# Substitutions in a minibinder against a Bacillus nucleotidyl transferase domain

The target is a polymerase nucleotidyl transferase domain-containing protein from Bacillus.

Target sequence: MYNMLKRQYNSIIQEVIRINEEVQRELNLLVQKICETVSSVQKIILFGSHAYGTPNEDSDFDLCIVVNGVGARKREVINRINWGIYDVMETPVDILVYGPEEFQERANRNVTMEHKIALEGKVLYEKY

Starting binder sequence: MSEETRKEIIKILEYELREVKKMRFPIVQTQNPSPEQEKLFEILDEISKILHFLIGELKEMEQ

Predicted structure:
């Protein structure tokens, strides 16, 4: 009885490790491709269930991407990124784009998603 | 608020978030959006941010 429970526990741990490694591989490929597609990216932050929730295999990746000089062209930048990641995307990706000043202004307000992203999000890429 | 009610509200908000994402996606892919489509994109973008925030706050209550 005890040895069976220990084997079940070890099997669960190995599956969790495999899933985490696959998620990290996917995120690394996405970060690389995003930065190749849009050279003015300053920061990429993972938020949502994969960052501070309990994700499952059906959960999207939610990415907050801070881009220099984006201005009013958020939709165009998102479209370019979607096309750039199409061939490497395995998990659906939802993308939000901000200019640096816009993101900081919203993050400084107490009751915004950007405040939560700034405090609890997982930074995947930062220029420097 | 009961734990069952809190979980039910989370499920409703998660459903609405998924629907908002579905509505926003085609507009993102449009090459030459109309001014109305641009406005709709901005509205849906803000709605998704609000839904993300509310879901996060409700999940953190853990009651």
């Amino acid at each position: 009885m005890y040895n069976m429970l220990k084997r079940q526990y070890n099997s669960i741990i190995q599956e969790v490790i495999r899933i985490n490694e696959e998620v990290q591989r996917e995120l690394n490929l996405l970060v690389q491709k995003i930065c190749e597609t849009v050279s003015s990216v300053q920061k990429i932050i993972l938020f949502g269930s994969h960052a501070y929730g309990t994700p499952n295999e059906d959960s999207d990746f939610d990415l907050c991407i801070v881009v220099n000089g984006v201005g009013a062209r958020k939709r165009e930048v998102i479209n370019r990124i979607n096309w750039g990641i199409y061939d490497v995307m395995e998990t659906p990706v939802d993308i939000l784009v901000y200019g640096p000043e816009e993101f900081q202004e919203r993050a400084n307000r107490n009751v915004t998603m950007e405040h939560k992203i700034a405090l609890e999000g997982k930074v995947l890429y930062e220029k420097y | 608020m009961s734990e069952e009610t809190r979980k039910e509200i989370i499920k409703i908000l998660e459903y609405e978030l998924r629907e908002v994402k579905k509505m926003r996606f085609p507009i993102v892919q449009t090459q030459n959006p109309s001014p109305e489509q641009e406005k709709l994109f901005e509205i849906l973008d803000e709605i998704s941010k609000i839904l993300h925030f509310l879901i996060g706050e409700l999940k953190e209550m853990e009651q």

All structures and binding outcomes here are computed predictions, not measurements.

## Design 1: I27P, E38K, D45G

The starting binder, our first template, has no reliable placement on the target, so I27 in helix 1 and E38 and D45 in helix 2 have no assignable contacts. If I27P, E38K and D45G are made, binding is likely to be poorer. The placement stays uncertain, and proline and glycine may weaken the helices.

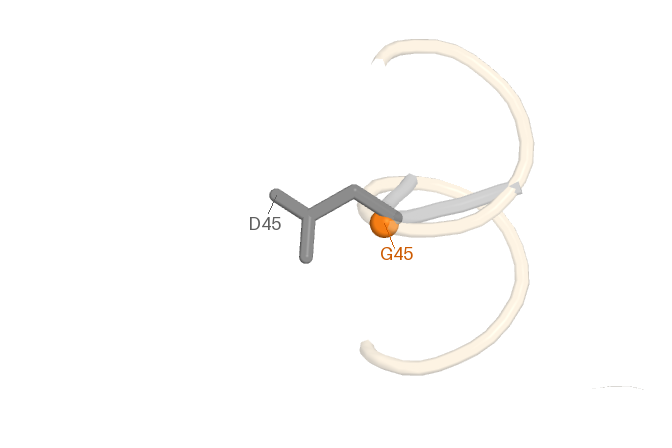
D45G, with the old binder laid onto the new pose, the old side chain gray and the new orange; target residues, blue in close-ups, are too distant to appear. These views use one predicted model apiece and draw its polar contacts as dashes; the description keeps to bonds found in a majority of the models.

## Design 2: E38K, E46K, K49G

Binder residues E38, E46 and K49 lie along helix 2, with no identifiable partners. For the binder carrying E38K, E46K and K49G, the predicted association is disfavored relative to the template. No dependable interface emerges to explain why.

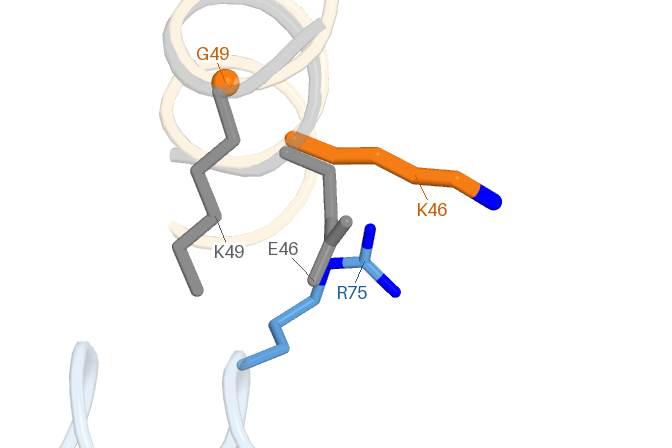
K49G and E46K with target R75, the old binder laid onto the new pose.

## Design 3: T30Q, P33Q, H52N

T30 and P33 sit in the binder's loop and H52 in helix 2, again without defined contacts. Once T30Q, P33Q and H52N are in the sequence, affinity is expected to be lower. The binding mode remains unresolved, so contacts offer no explanation.

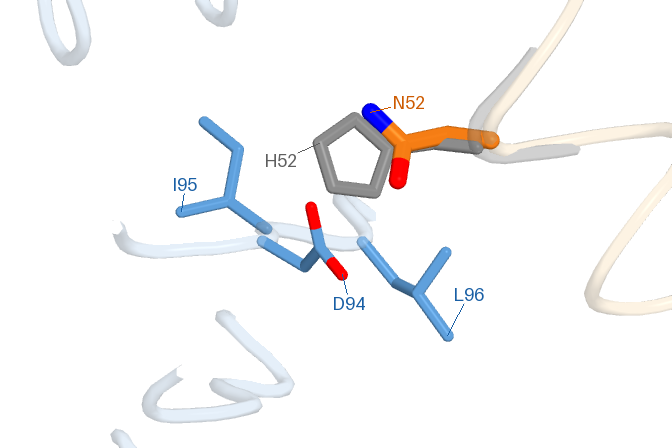
H52N with target D94, I95 and L96, the old binder laid onto the new pose.

## Design 4: S48L, K49L, F53Y

S48, K49 and F53 cluster on helix 2 of the still unplaced template. The binder with S48L, K49L and F53Y should, by prediction, bind far more avidly, and it becomes the template.

A defined interface appears. Binder L49 rests against target M113, binder Y53 covers target V111, T112, M113 and K116, and binder L48 grazes target D94 and L96. A more hydrophobic helix face probably suits the surface around the methionine, though no single substitution can take the credit.

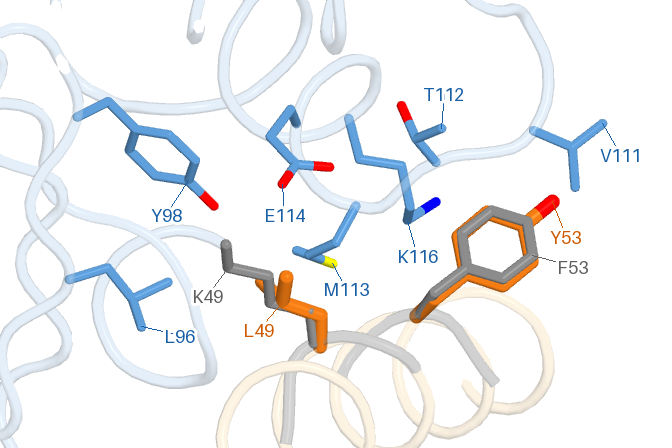
K49L and F53Y with target residues including V111, T112, M113 and K116.

## Design 5: P33I, E46R, E57D

In the binder's loop, P33 leans on target R75, while E46 and E57 in helix 2 form salt bridges with target R106 and K116, respectively. With P33I, E46R and E57D, predicted binding suffers greatly.

Binder I33 and D57 keep their partners and L48 settles against target L96, but binder R46 has no stable contact and V28 loses its backbone hydrogen bond to target R75. Reversing the charge opposite target R106 is a plausible contributor.

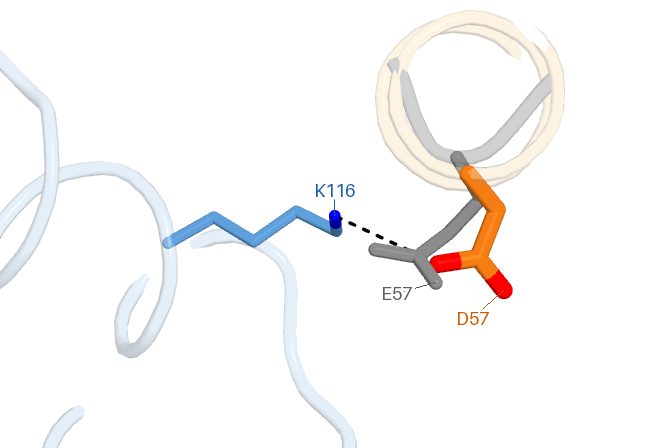
E57D with target K116.

## Design 6: V28A, P33A, L49Q

V28 in binder helix 1 lies against target R75, I78 and N79, its backbone hydrogen-bonded to R75. Binder P33 also meets target R75, and binder L49 meets target M113. If V28A, P33A and L49Q are made, binding is likely to be poorer.

Binder Q49 keeps the methionine contact and hydrogen-bonds to target Y98 and R106. Binder A28 holds target R75 and N79 only through backbone bonds, and binder A33 hardly reaches the arginine. The added hydrogen bonds apparently fail to repay the lost nonpolar packing.

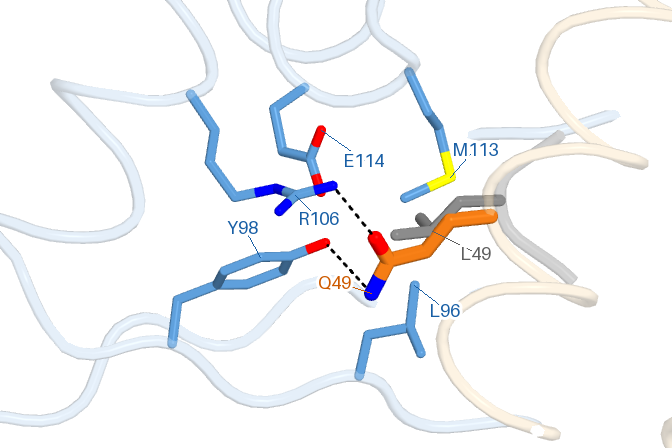
L49Q with target L96, Y98, R106, M113 and E114.

## Design 7: D45T

D45 in binder helix 2 only brushes target L96. For the binder carrying D45T, the predicted association is strongly favored over the template, which it replaces.

Binder T45 touches the leucine just as lightly, but F41, a helical turn away, now packs against target I78. Removing a carboxylate beside a hydrophobic residue may lower the cost of shedding water and let the helix seat better.

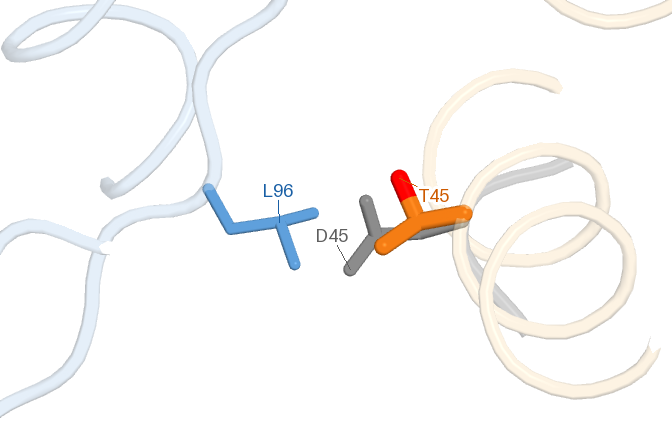
D45T with target L96.

## Design 8: E38W, L48H, H52K

On binder helix 2, E38 forms a salt bridge with target R75, L48 skims target D94 and L96, and H52 nestles against target F47, D62 and M113. Once E38W, L48H and H52K are in the sequence, affinity is predicted to be much lower.

Binder W38 lies on target R75, I78 and N79, binder H48 hydrogen-bonds to target D94, and binder K52 pairs with target D62. However, the packing at position 52 disappears, and binder K21 loses target D62 and D94. The new lysine may displace K21 from its acidic partners.

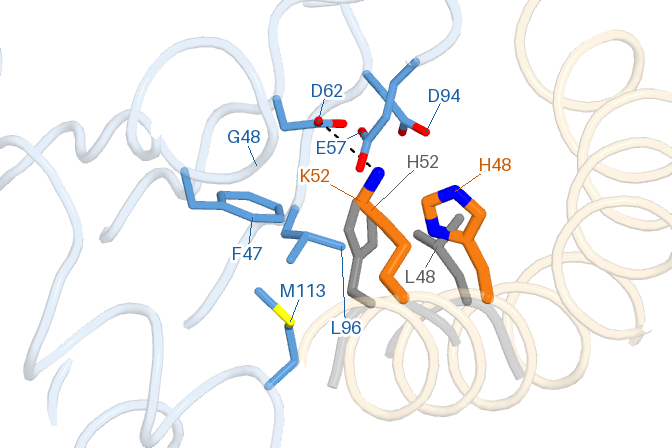
H52K and L48H with target residues including F47, D62, D94, L96 and M113.

## Design 9: E46Y

E46 in binder helix 2 pairs with the charge of target R106. The binder with E46Y is expected to bind less avidly than the template. The tyrosine finds no lasting partner, and since this is the only substitution, the lost salt bridge is the likely cause.

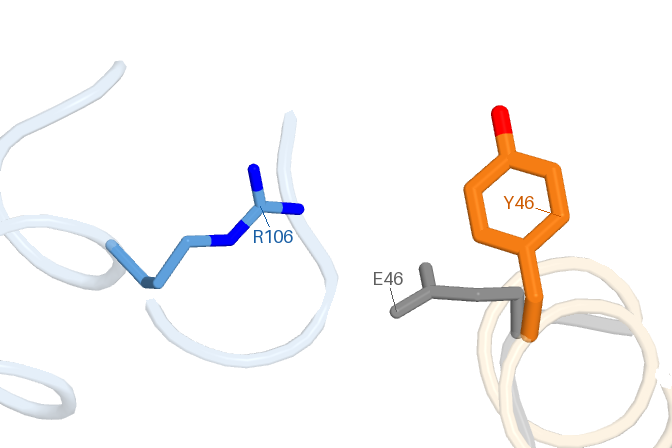
E46Y with target R106.

## Design 10: L48A, L49E, Y53F

Binder L48 lightly contacts target D94 and L96, binder L49 sits on target M113 and E114, and binder Y53 spans target V111 to M113 and K116. With L48A, L49E and Y53F, modelled binding suffers badly.

Binder A48 falls out of contact and F53 loses target K116. Binder E49 retains target M113 and hydrogen-bonds to target Y98, but lies close to the target's negative E114. Repulsion and reduced packing probably both contribute.

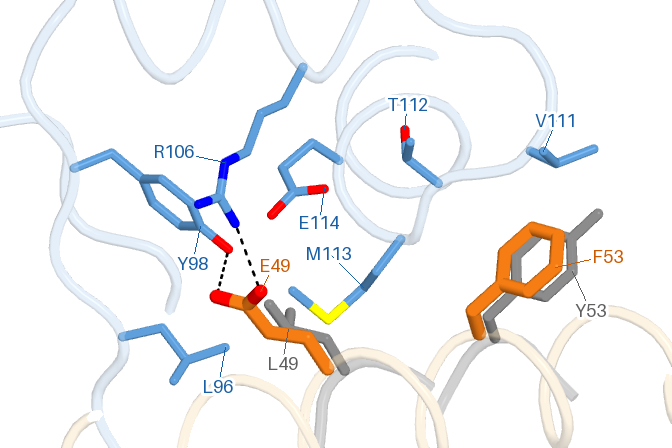
Y53F and L49E with target residues including Y98, V111, T112, M113 and E114.

## Design 11: L49I

L49 in binder helix 2 rests on target M113 and E114. If L49I is made, binding is likely to be comparable, and the template keeps its leucine. The isoleucine contacts target L96 and M113, suggesting that this site accepts either shape of aliphatic side chain.

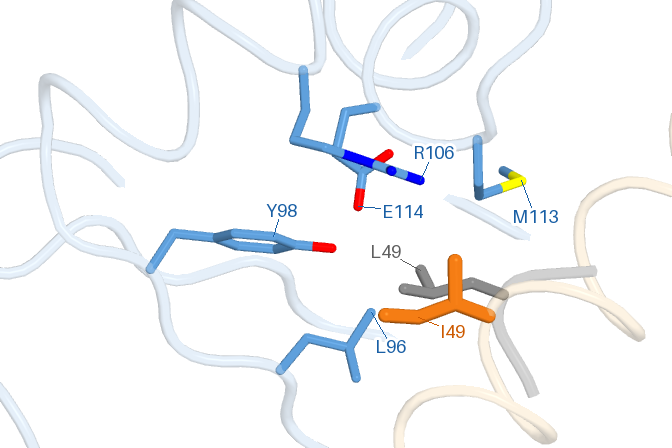
L49I with target L96, Y98, R106, M113 and E114.

## Design 12: R24E, Y53R, K59I

R24 in binder helix 1 forms a salt bridge with target D94 and hydrogen-bonds to the backbone of target I95. In helix 2, Y53 covers the patch around target M113, and K59 grazes target Y52 and T54. For the binder carrying R24E, Y53R and K59I, the computed association is strongly disfavored relative to the template.

The binder can no longer be placed reliably. Judging from the earlier pose, binder E24 would face a like charge in target D94, as would binder R53 in target K116.

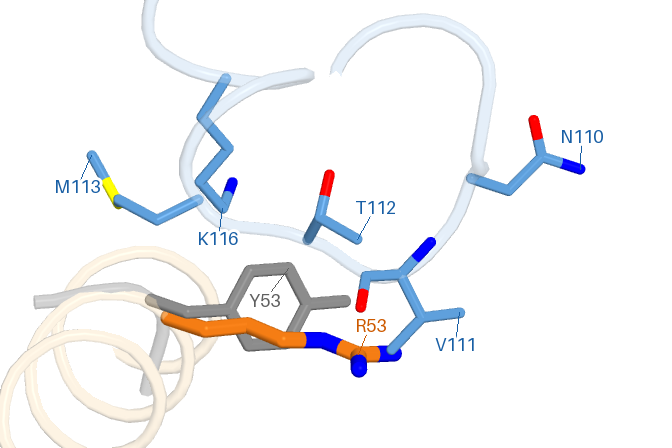
Y53R with target N110, V111, T112, M113 and K116, the variant laid onto the earlier design's pose.

## Design 13: K21R, V28A, E57T

K21 in binder helix 1 bridges to target D60 and D62 and lies against D94. Binder V28 packs against target I78 and N79, and binder E57 pairs with target K116. Once K21R, V28A and E57T are in the sequence, affinity is expected to be lower.

Binder R21 adds a salt bridge to target D94, and new hydrogen bonds reach target N79 and N82. Yet binder A28 loses the valine's packing and T57 loses the salt bridge, which may outweigh those gains.

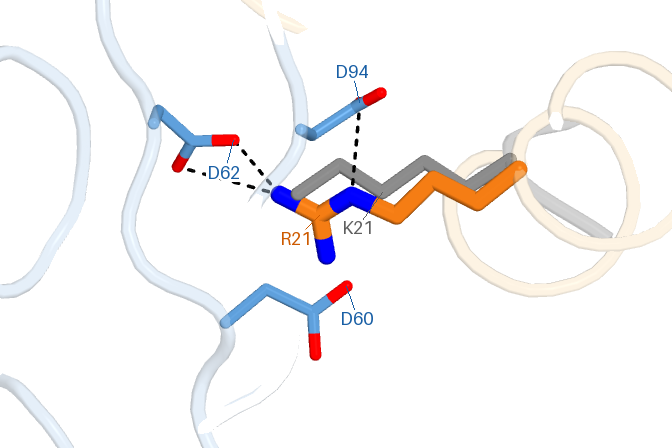
K21R with target D60, D62 and D94.

## Design 14: Q29V

Q29 in binder helix 1 makes only glancing contact with target N79. The binder with Q29V is predicted to bind about as avidly as the template, which is retained. The valine merely skims target R75, N79 and W83, so the position is probably too peripheral to matter much.

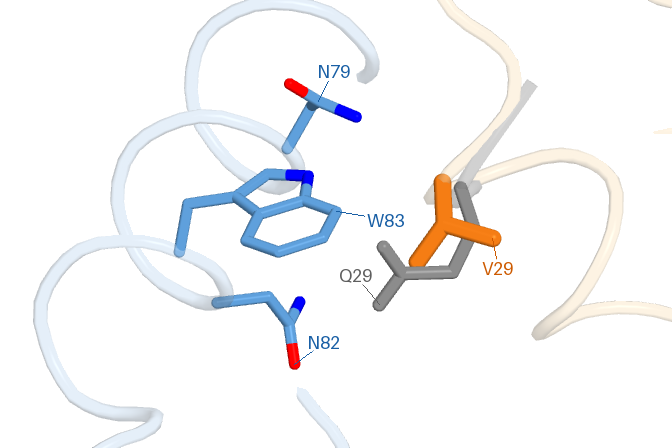
Q29V with target N79, N82 and W83.

## Design 15: Q31P, G56S, E60K

Q31 in the binder's loop brushes target R75. In helix 2, G56 brushes target K116, and E60 pairs with that lysine while lying near the target's acidic E120. With Q31P, G56S and E60K, predicted binding is essentially unaffected, and the template stays.

Binder P31 remains marginal, and S56 hydrogen-bonds to target K116. Binder K60 pairs with target E120 but sits near K116, so attraction and repulsion seem simply to trade places.

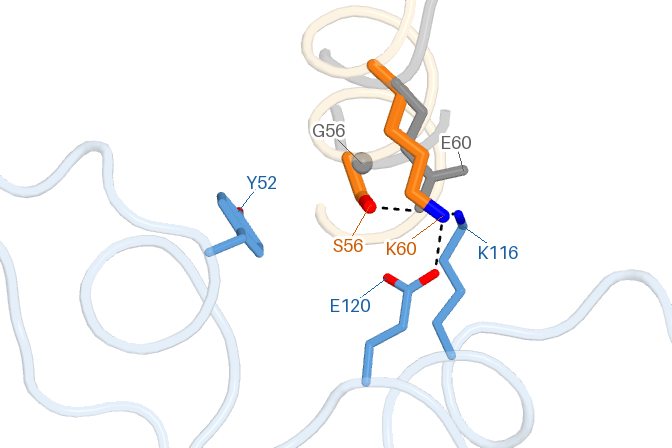
E60K and G56S with target Y52, K116 and E120.

## Design 16: I9T, P26A, Q29V

In binder helix 1, I9 and P26 make no persistent target contact, and Q29 just reaches target N79. If I9T, P26A and Q29V are made, binding is likely to be better, and this design becomes the template.

The contacts do not explain the gain: the new residues add none, and binder I27 loses a backbone hydrogen bond to target R75. Q29V alone is about neutral, which points to the other substitutions or the combination. Replacing the proline may steady the helix.

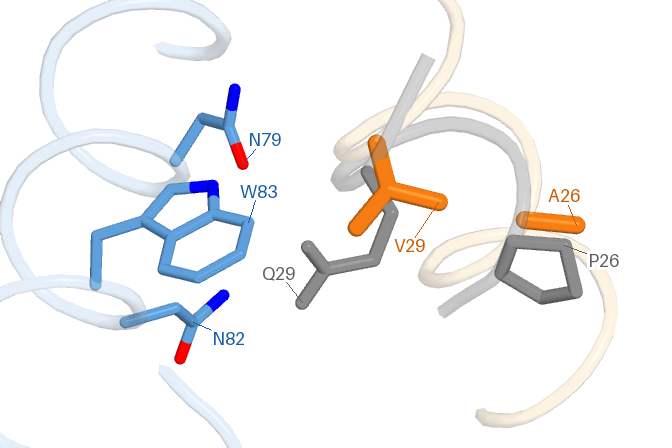
Q29V and P26A with target N79, N82 and W83.

## Design 17: V29L, T45E, H52Y

Binder V29 and T45 lightly touch target N79 and L96, respectively, while binder H52 fits against target F47, D62 and M113. For the binder carrying V29L, T45E and H52Y, the modelled association is disfavored relative to the template.

Binder L29 stays peripheral, E45 pairs with target K74, and binder Y52 keeps its packing and hydrogen-bonds to target D62. However, binder F41 loses target I78, the contact that arrives with D45T. This fits the idea that an acid at position 45 disturbs the helix's seating, though T45E is not isolated here.

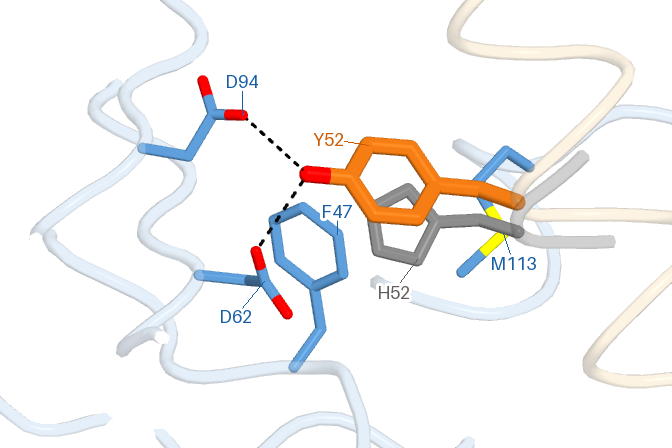
H52Y with target F47, D62, D94 and M113.

## Design 18: R24L, L48V, H52F

Binder R24 holds target D94 and the I95 backbone, binder L48 grazes target D94 and L96, and binder H52 meets target F47, D62 and M113. Once R24L, L48V and H52F are in the sequence, affinity is predicted to be far lower.

No trustworthy placement remains. Leucine and phenylalanine offer no polar side-chain groups to the target's aspartates, which may explain the loss.

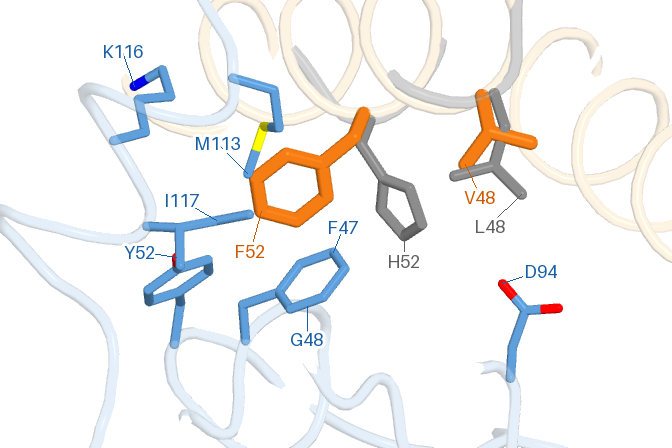
H52F and L48V with target residues including F47, D94 and M113, the variant laid onto the earlier design's pose.

## The final template

Design 16 is the best overall, with a confidently modelled interface and far better predicted binding than the start. It carries I9T, P26A, Q29V, D45T, S48L, K49L and F53Y.

Final binder sequence: MSEETRKETIKILEYELREVKKMRFAIVVTQNPSPEQEKLFEILTEILLILHYLIGELKEMEQ

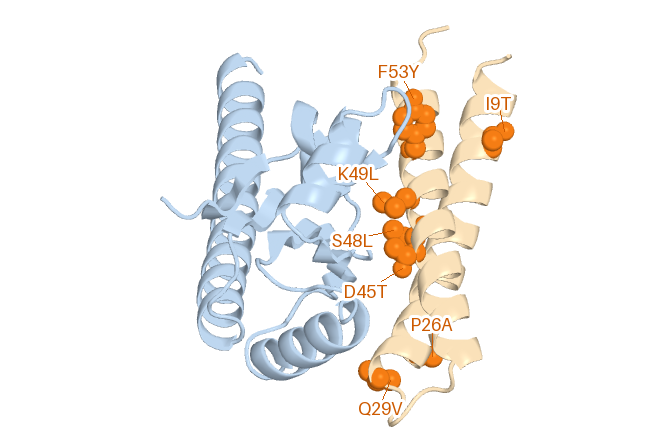
The final complex, with the target pale blue, the binder pale orange and side chains that differ from the start as orange spheres.

## What this target wants from a binder

The predictions favor close packing around target M113, supplied by leucine or isoleucine at binder position 49, histidine at 52 and tyrosine at 53. A second patch, around target R75 and I78, takes the binder's nonpolar V28, P33 and F41. At binder position 45, neutral threonine is strongly preferred to aspartate.

Complementary charges surround this packing. The binder's basic K21 and R24 meet target D60, D62 and D94, while its acidic E38, E46 and E57 meet target R75, R106 and K116, respectively. Of these charges, only E46 is tested alone. Binder positions 29, 31, 56 and 60 appear more tolerant.

The predictions argue against acids at binder positions 45 and 49, trimming V28, and replacing R24, E46 or H52, though most of this evidence comes from combined substitutions. They favor keeping existing packing and charge pairs over trading them for new hydrogen bonds.